Shaping an antibody Fv against an archaeal acylphosphatase

A protein surface that mixes a glycine-containing loop, an aromatic ring and positively charged side chains poses a chemical problem. Its backbone and charged groups need partners when they lose their water, while its nonpolar parts need a close fit. Such a site lies on the target studied here, the acylphosphatase of Candidatus Micrarchaeota.

Target sequence: MVFAIHIQVFGAVQGVFFRANTQAMASKLNLVGWVTNKKDGSVEILAEGSRSSLEKLLEWCYHGPENAHVKELEFAWVEPKNNSKEFSVIR

Starting antibody Fv: VH: QVQLVQSGAEVKKPGSSVKVSCKASGGTFSNFYIGWVRQAPGQGLEWMGVINASSGVTDYPQRFQGRVTITADESTATAYMELRSLRSDDTAVYYCARLKFLRGGITYFDYWGQGTLVTVSS VL: DIQMTQSPSSLSASVGDRVTITCRASDMVFGFVNWYQHKPGEAPKLLIYSASNLYTGVPSRFSGSGSGTDFTLTINNLQPEDFATYYCQQTYSDDFSFGGGTKVEIK

Co-folded model of the target and the binder:
């Protein structure tokens, strides 16, 4: 069963390669979707795949890469769109 | 004191590739982020991408995506930047530099290599 | 992509002058702007990080200010060794773009 999650990460999370590290983690977990930087300083993620892999990605996002400082995270389970074939960094 | 020493100047033909090395001494290489910056004649500084020496995770700006590959070898404390499908406008001095990270997302280049001139002549 | 626009592109000044260089970001970068000095035949050298913090070993005649989108590098009491090209850089987004540079010529 394919699930989807929308995650928004707040804190000192831009300029620390959060997006590249998210892509690496998501690819290892066989997830598809995307990650992008928002103008308000947050990082936004949409990921699709197995529930167990999405939960692992979410758990990682609470900490992020070593140089990030995550202050707050918001997430919601959403309808999968099934229109991605890889996990992409959107610049 | 960290020191970055780069490989020597190269002359290349269009369509070929170049691989510039950046050997680190001092500090613990596995804790380094190594970035690459170039300067074409008469131009400013241009960001080319970065590698985390321990994880191997890389990030490249869109204009270099698909043409540049940055790698690191922990055993020799050396990072490499390979630029493929060279054009005459790739003639530039190429620098490696260490990225330093501080709290709050503060990032800067504190140590730089001496630069490597790559000339692409047709 | 965040573009950094420096002005002026070049300037001439005398020893002892106060020089001001500006840098404007195309989008919000808050305080994540660095300044580098680059002399011919040498590697770039960090002067200011996070808009206003003086890097270790840099003379106090250099200062930085600004936040949001507008940033300034000031050199007080310009010295002969200060002729160089100066670059701003944003690190707010991961594309780490540089300004076009400002060449300072000393007469």
């Amino acid at each position: 069963m394919v699930f989807a999650i929308h995650i928004q990460v707040f804190g000192a999370v831009q300029g620390v390669f959060f997006r590249a590290n998210t892509q690496a983690m998501a690819s290892k977990l066989n997830l598809v979707g995307w990650v992008t930087n928002k103008k308000d300083g947050s990082v936004e993620i949409l990921a699709e795949g197995s529930r167990s892999s999405l939960e692992k990605l979410l758990e990682w996002c609470y900490h992020g890469p070593e140089n990030a400082h995550v202050k707050e995270l918001e997430f919601a389970w959403v309808e999968p769109k099934n229109n991605s074939k890889e996990f992409s960094v959107i610049r | 004191q960290v020191q970055l020493v780069q490989s020597g100047a190269e002359v290349k033909k269009p369509g070929s590739s170049v691989k510039v090395s950046c050997k680190a001494s001092g500090g613990t290489f596995s804790n380094f982020y190594i970035g690459w910056v170039r300067q074409a004649p008469g131009q400013g500084l241009e960001w080319m991408g970065v590698i985390n020496a321990s994880s191997g995770v890389t990030d490249y700006p869109q204009r270099f995506q698909g043409r540049v590959t940055i790698t690191a070898d922990e055993s020799t404390a050396t990072a490499y930047m390979e630029l493929r499908s060279l054009r005459s406008d790739d003639t530039a001095v190429y620098y490696c530099a260490r990225l330093k990270f501080l709290r709050g997302g503060i990032t800067y280049f504190d140590y730089w290599g001496q630069g490597t001139l790559v000339t692409v002549s047709s | 992509d965040i573009q950094m626009t420096q002005s002026p592109s070049s300037l001439s000044a005398s020893v002892g002058d106060r020089v001001t260089i500006t840098c404007r970001a195309s989008d919000m970068v808050f305080g994540f702007v660095n300044w580098y000095q680059h002399k011919p035949g040498e590697a770039p050298k960090l002067l200011i990080y996070s808009a206003s913090n003086l890097y270790t070993g840099v003379p106090s005649r250099f200062s930085g200010s600004g936040s949001g989108t507008d940033f300034t590098l000031t050199i007080n009491n310009l010295q002969p060794e200060d002729f160089a090209t100066y670059y701003c850089q944003q690190t707010y987004s991961d594309d780490f773009s540089f300004g076009g540079g400002t060449k300072v010529e000393i007469k």

None of these antibodies was made or assayed, and every structure and binding effect is a computed prediction. Residues are numbered sequentially along each chain, not by an antibody convention. Each design was built from and compared with the reference, meaning the best design up to that point. The initial reference was the starting Fv, which could not be placed on the target with confidence.

1. The replacement heavy-chain Y33→S exchanged an aromatic ring in CDR-H1 for a small polar group. Without a dependable starting pose, the tyrosine's partners were unknown. The design was predicted to bind more weakly. Its placement was also uncertain, so no contact could explain the difference.

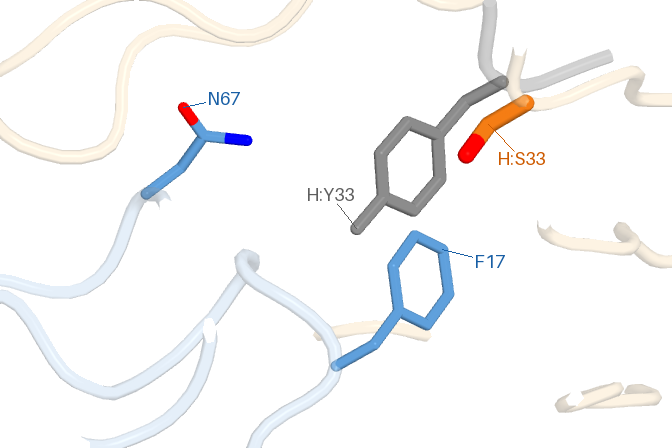
Heavy-chain Y33→S, with the old side chain in gray, the new one in orange and target F17 and N67 in blue. Each close-up shows one of several predicted models, with close polar atoms joined by dashes; the text goes by what most predictions agree on, which may be fewer bonds.

2. In CDR-H2, heavy-chain D59→H put an imidazole ring in place of a carboxylate whose contacts were likewise undefined. Predicted affinity was lower. The histidine could not be located reliably against the target either, which left the cause open, and the starting Fv remained the reference.

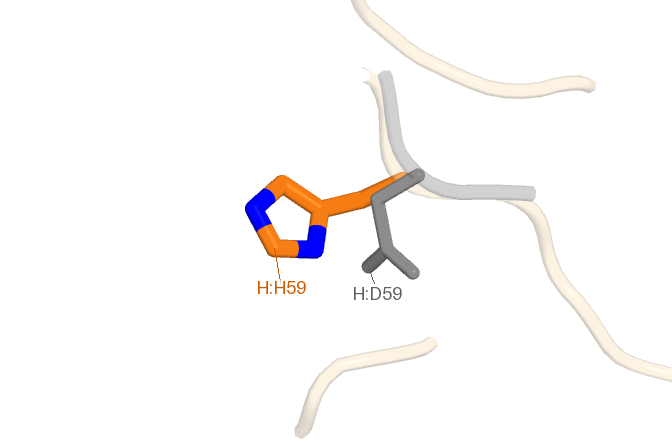
Heavy-chain D59→H, with the old binder laid onto the new pose and no target residue near enough to draw.

3. Light-chain S93→D added a negative charge to CDR-L3, where the serine had no assignable partner. The predicted effect was positive, and this design became the reference. The Fv now had a defined pose, in which the aspartate formed a salt bridge with target R19 and a hydrogen bond to target N37. Pairing opposite charges probably helped to settle the loop on this part of the surface.

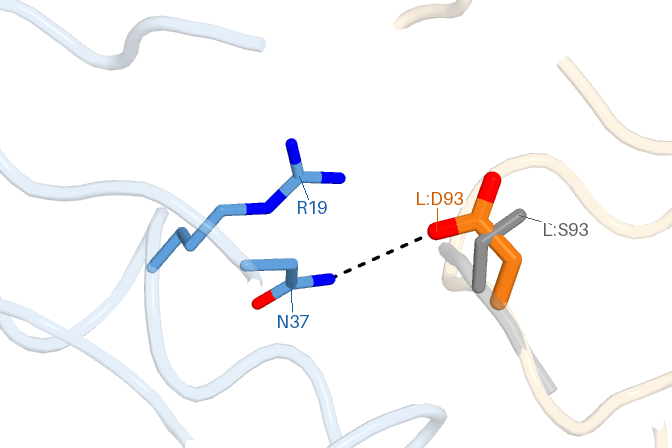
Light-chain S93→D beside target R19 and N37.

4. Heavy-chain F101→T shortened a CDR-H3 side chain that had rested against target V16, F17 and N67. This design was predicted to bind more weakly, and its pose was no longer reliable. In this reference the ring may have helped steady the complex in a way that a small, beta-branched, polar residue could not.

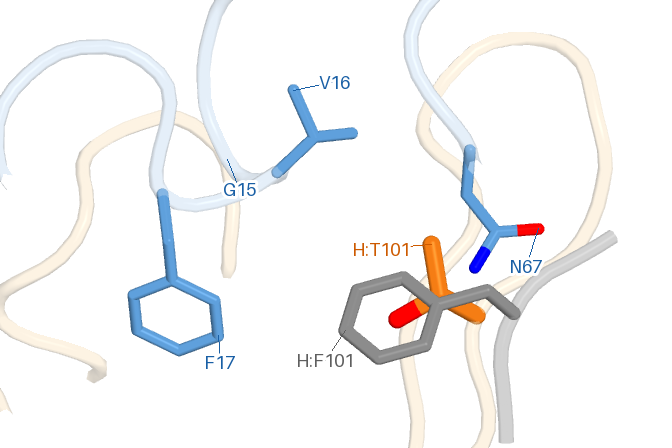
Heavy-chain F101→T with target G15, V16, F17 and N67.

5. Light-chain D94→T removed a charge from CDR-L3. The aspartate had hydrogen-bonded to the backbone of target G15, lain against F17 and formed a salt bridge with R19. Predicted affinity was much lower, and no trustworthy pose emerged. Threonine can make hydrogen bonds but cannot balance an arginine's charge, so loss of the carboxylate was the likely cause.

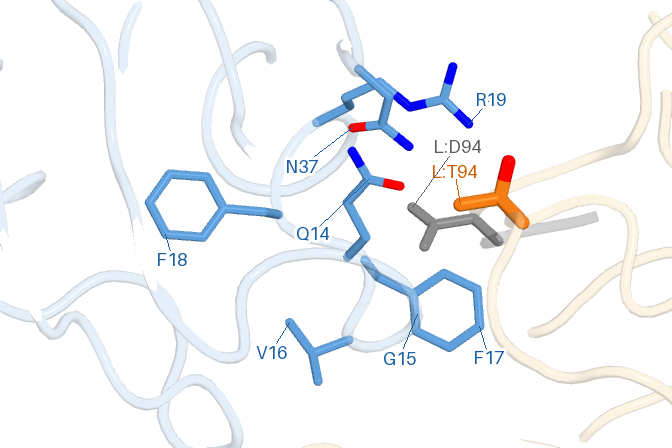
Light-chain D94→T laid onto the earlier design's pose, with target Q14 through R19 and N37.

6. Light-chain F96→N placed an amide where a CDR-L3 ring had covered target G15 and F17. The predicted effect was negative. The asparagine's contacts could not be assigned with confidence, but a short polar group would plausibly cover a glycine and a phenyl ring less well than a broad nonpolar face.

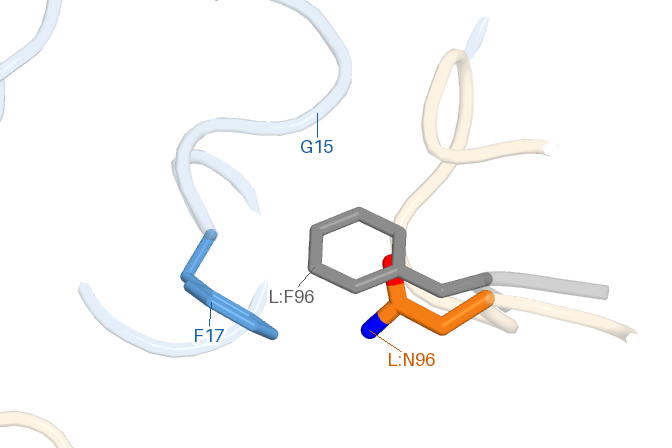
Light-chain F96→N with target G15 and F17.

7. Heavy-chain F101→L kept a hydrophobic side chain at the position that had touched target V16, F17 and N67. Predicted affinity was lower, and the pose again became uncertain. Since neither leucine nor threonine stood in for the phenylalanine, polarity alone seemed an inadequate explanation, and side-chain shape or loop conformation may have mattered.

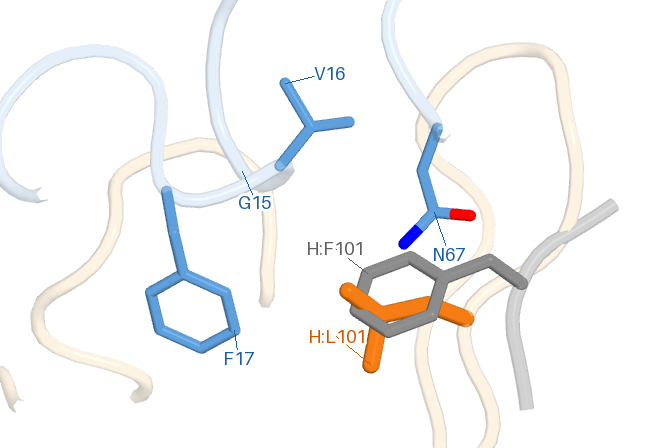
Heavy-chain F101→L near target G15, V16, F17 and N67.

8. Heavy-chain D59→W introduced a large indole where the aspartate, in the reference pose, had met target F17 and A20. The design was predicted to bind much more tightly and became the reference. Tryptophan kept those neighbors and also reached target R19, V89 and R91. Its broad face probably suited both the nonpolar residues and the arginines, whose long chains and flat charged ends often lie against aromatic rings. The gain came even though heavy-chain W47 lost contact with target F17 and light-chain D93 lost its hydrogen bond to target N37.

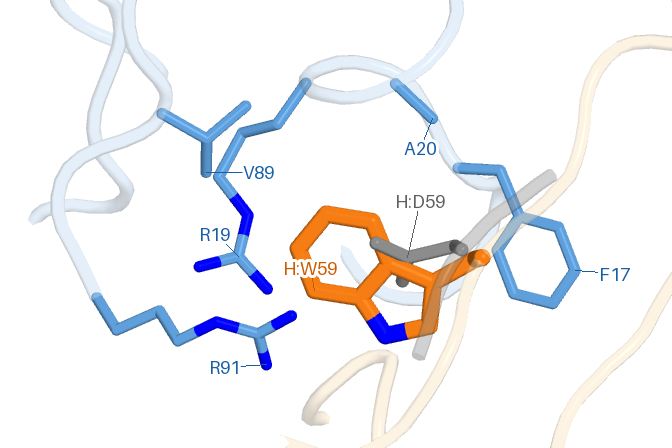
Heavy-chain D59→W among target F17, R19, A20, V89 and R91.

9. Heavy-chain F101→G removed the side chain that now lay against target F17 and N67. Predicted affinity was higher, and the replacement was carried forward. Glycine only grazed target N67, and the salt bridge between light-chain D93 and target R19 disappeared, so contacts did not explain the gain. Glycine may have let CDR-H3 relax, or heavy-chain W59 may have made the ring dispensable. Threonine and leucine had been tried without that tryptophan, so these possibilities could not be separated.

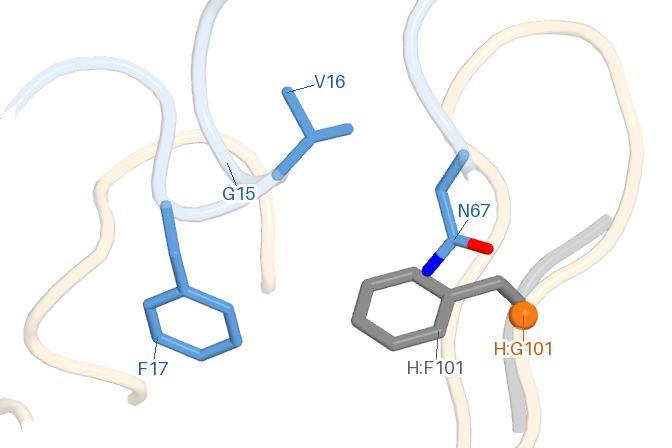
Heavy-chain F101→G alongside target G15, V16, F17 and N67.

10. Heavy-chain W59→Y substituted a smaller aromatic group for the indole spanning target F17, R19, A20, V89 and R91. The predicted effect was strongly negative. Tyrosine still lay against target F17, A20 and R91 and made hydrogen bonds to R19 and R91, but it no longer reached V89. The new bonds, which must compete with water, apparently did not repay the loss of the indole's wider coverage.

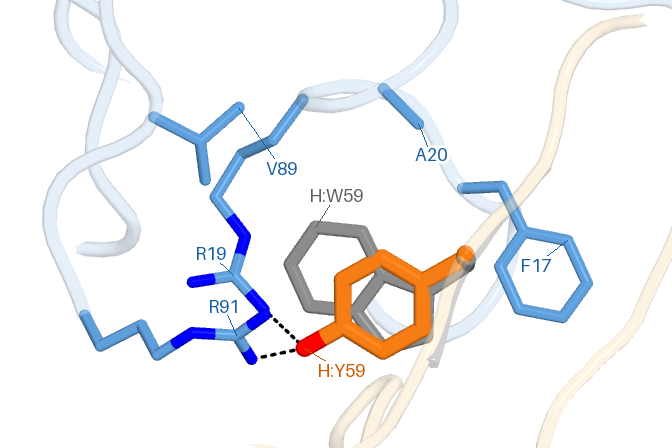
Heavy-chain W59→Y with target F17, R19, A20, V89 and R91.

11. Heavy-chain F109→L trimmed a CDR-H3 residue that had no persistent contact with the target. This design was predicted to bind more tightly and became the reference. Leucine made no lasting contact either, but light-chain F96 gained one with target G15, while heavy-chain V57 lost one with target N21. The benefit was probably indirect, perhaps arising from a small change in how the antibody's loops sat together.

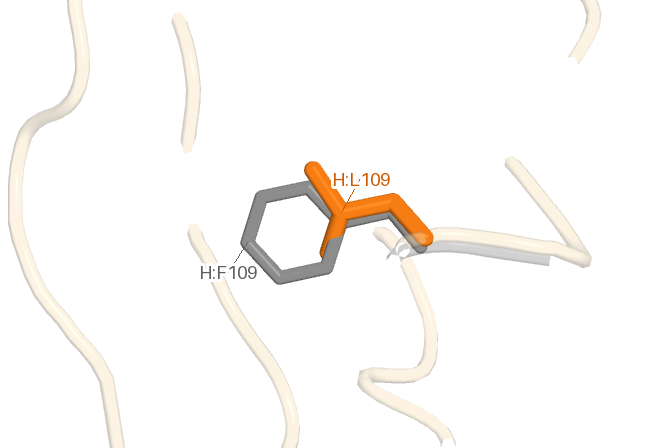
Heavy-chain F109→L, with no target residue close enough to be shown.

12. Light-chain F96→G stripped away the ring lying over target G15 and F17. Predicted affinity was much lower. The glycine held no stable contact with the target, and the Fv shifted its pose. As with asparagine, the likely problem was the loss of a surface that fitted the target loop and helped to position the antibody.

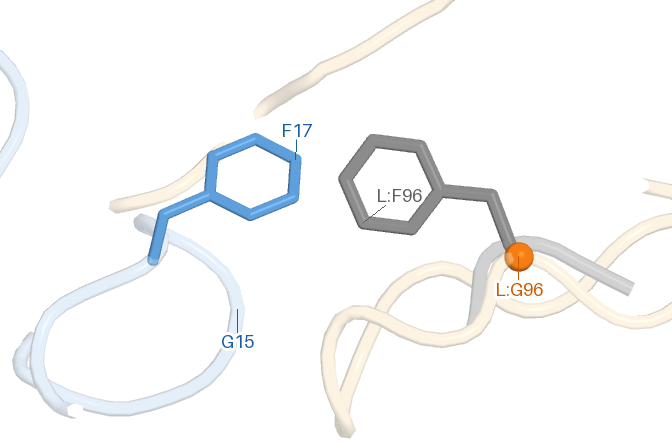
Light-chain F96→G shown with target G15 and F17.

13. Light-chain Y92→K put a flexible, positively charged side chain into CDR-L3. The tyrosine had leaned on target Q14, while its backbone hydrogen-bonded to the backbone of target G15. The design was predicted to bind much more weakly. Lysine preserved the backbone bond and made a hydrogen bond to Q14, which suggested that a polar link was a poor substitute for the ring's flat contact.

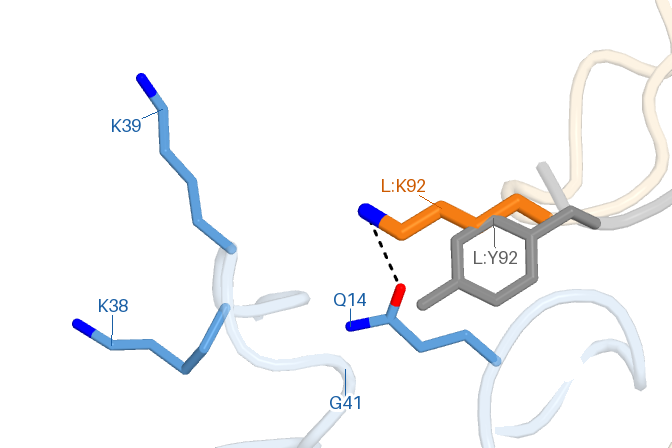
Light-chain Y92→K with target Q14, K38, K39 and G41.

14. Light-chain Y92→D placed the opposite charge at the same position, again removing the ring beside target Q14. Here too the predicted effect was strongly negative. Only the backbone hydrogen bond with target G15 remained. Because both charges fared badly with that bond intact, the missing tyrosine side chain was the simplest shared explanation.

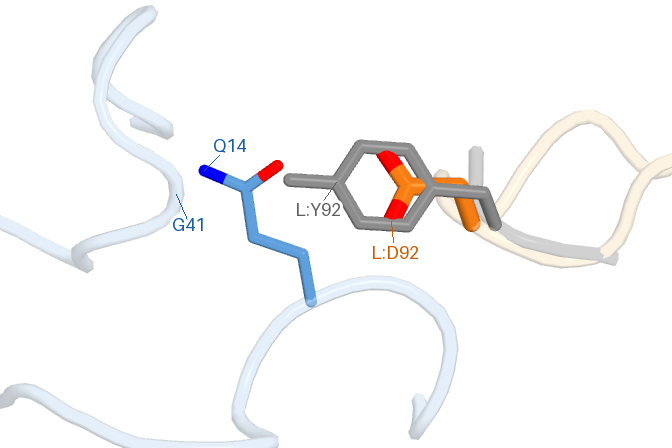
Light-chain Y92→D near target Q14 and G41.

15. Light-chain D94→I exchanged a carboxylate for a branched hydrocarbon. In this reference the aspartate hydrogen-bonded to the backbone of target G15, V16 and F17, touched F17 and paired with R19. Predicted affinity was lower. The Fv adopted a different pose, with the isoleucine against target V78 and E79. Together with the threonine result, this suggested that the loop's backbone and neighboring arginine favored an anion.

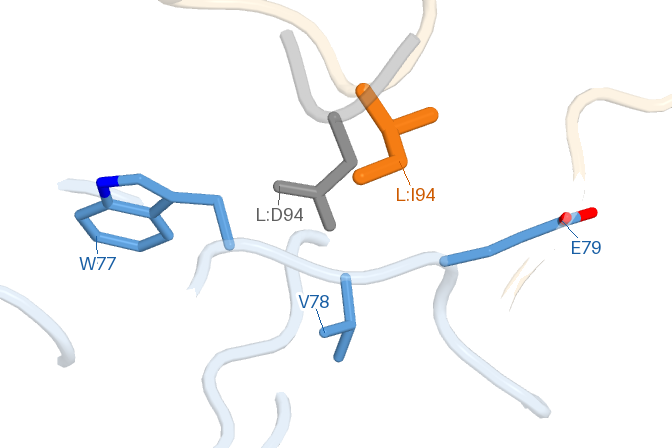
Light-chain D94→I, with the old binder laid onto the new pose, beside target W77, V78 and E79.

16. Heavy-chain Y33→L put an aliphatic side chain where the tyrosine now rested on target F17. The design was predicted to bind much more weakly. The pose moved, leaving the leucine against target M1, V2 and N82. Hydrophobic character alone was apparently insufficient, and the ring's shape and reach may have helped hold the antibody at F17.

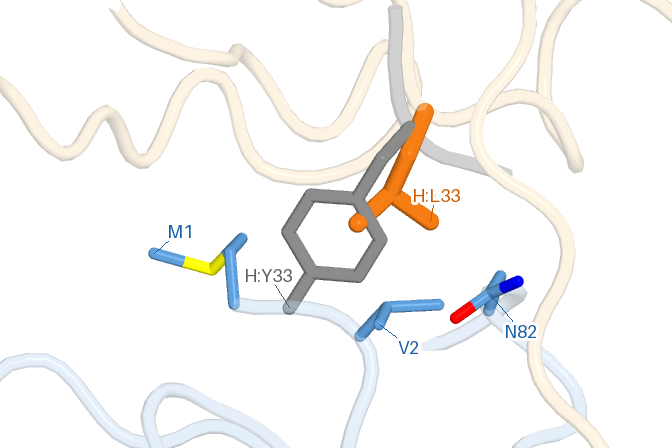
Heavy-chain Y33→L, with the old binder laid onto the new pose, beside target M1, V2 and N82.

17. Light-chain F96→L kept nonpolar character at the position covering target G15 and F17. The predicted effect was large and negative. Leucine only brushed F17, and a new contact between light-chain D94 and target G15 did not compensate. Asparagine, glycine and leucine had all fallen short, which pointed to a need for the size and flatness of the phenyl ring.

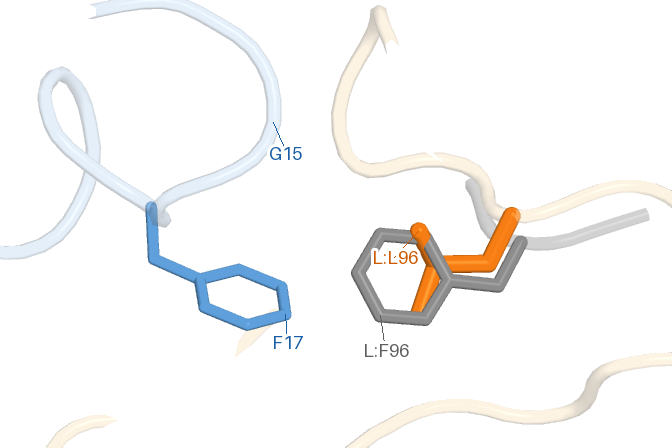
Light-chain F96→L next to target G15 and F17.

18. Heavy-chain L102→F enlarged a CDR-H3 residue that made only glancing contact with target N67. Predicted affinity was much lower. Phenylalanine engaged N67 no better, and light-chain F96 lost its contact with target G15. The extra bulk may have disturbed the neighboring loops, although the contacts hardly accounted for so large an effect.

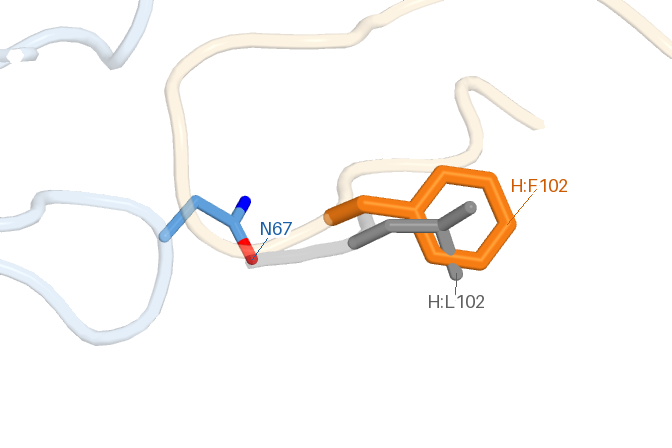
Heavy-chain L102→F with target N67.

The best design overall was design 11, which combined heavy-chain D59→W + F101→G + F109→L with light-chain S93→D. It was predicted to bind much more tightly than the starting Fv, and its interface was modelled with confidence.

Final sequence: VH: QVQLVQSGAEVKKPGSSVKVSCKASGGTFSNFYIGWVRQAPGQGLEWMGVINASSGVTWYPQRFQGRVTITADESTATAYMELRSLRSDDTAVYYCARLKGLRGGITYLDYWGQGTLVTVSS VL: DIQMTQSPSSLSASVGDRVTITCRASDMVFGFVNWYQHKPGEAPKLLIYSASNLYTGVPSRFSGSGSGTDFTLTINNLQPEDFATYYCQQTYDDDFSFGGGTKVEIK

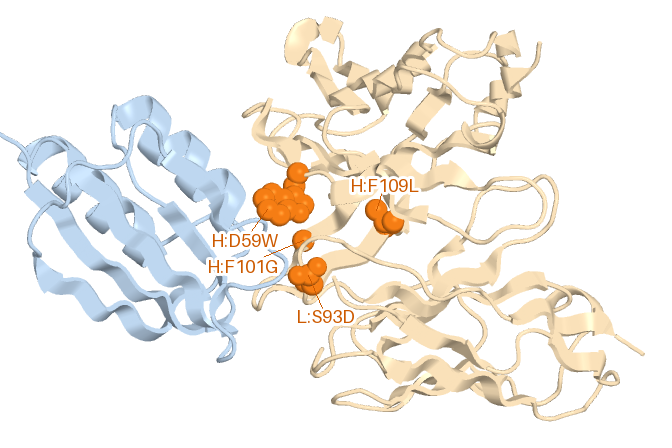
The whole final complex, with the target in pale blue, the binder in pale orange and the side chains that differ from the start as orange spheres.

The predictions favored a binder that surrounded target F17 with aromatic and aliphatic groups, supplied here by heavy-chain Y33, V50, W59 and L99 and light-chain F96. Tryptophan was the preferred residue among those tried at heavy-chain 59, where it extended to target R19, A20, V89 and R91. Aromatic rings were also favored at heavy-chain 33, at light-chain 96 and, against target Q14, at light-chain 92.

The favored polar anchor was light-chain D94, whose carboxylate met both the backbone of target G15 through F17 and the charge of R19. Light-chain D95 and the backbone of heavy-chain Y60 engaged target R91, though neither position was varied. Aspartate at light-chain 93 helped when introduced, but its contacts did not persist.

In CDR-H3, with heavy-chain W59 present, the predictions favored glycine at 101 and leucine at 102 and 109 over phenylalanine. They argued against adding bulk there, neutralizing light-chain D94, or trading the rings around target Q14, G15 and F17 for smaller or charged groups, even when the trade offered new hydrogen bonds.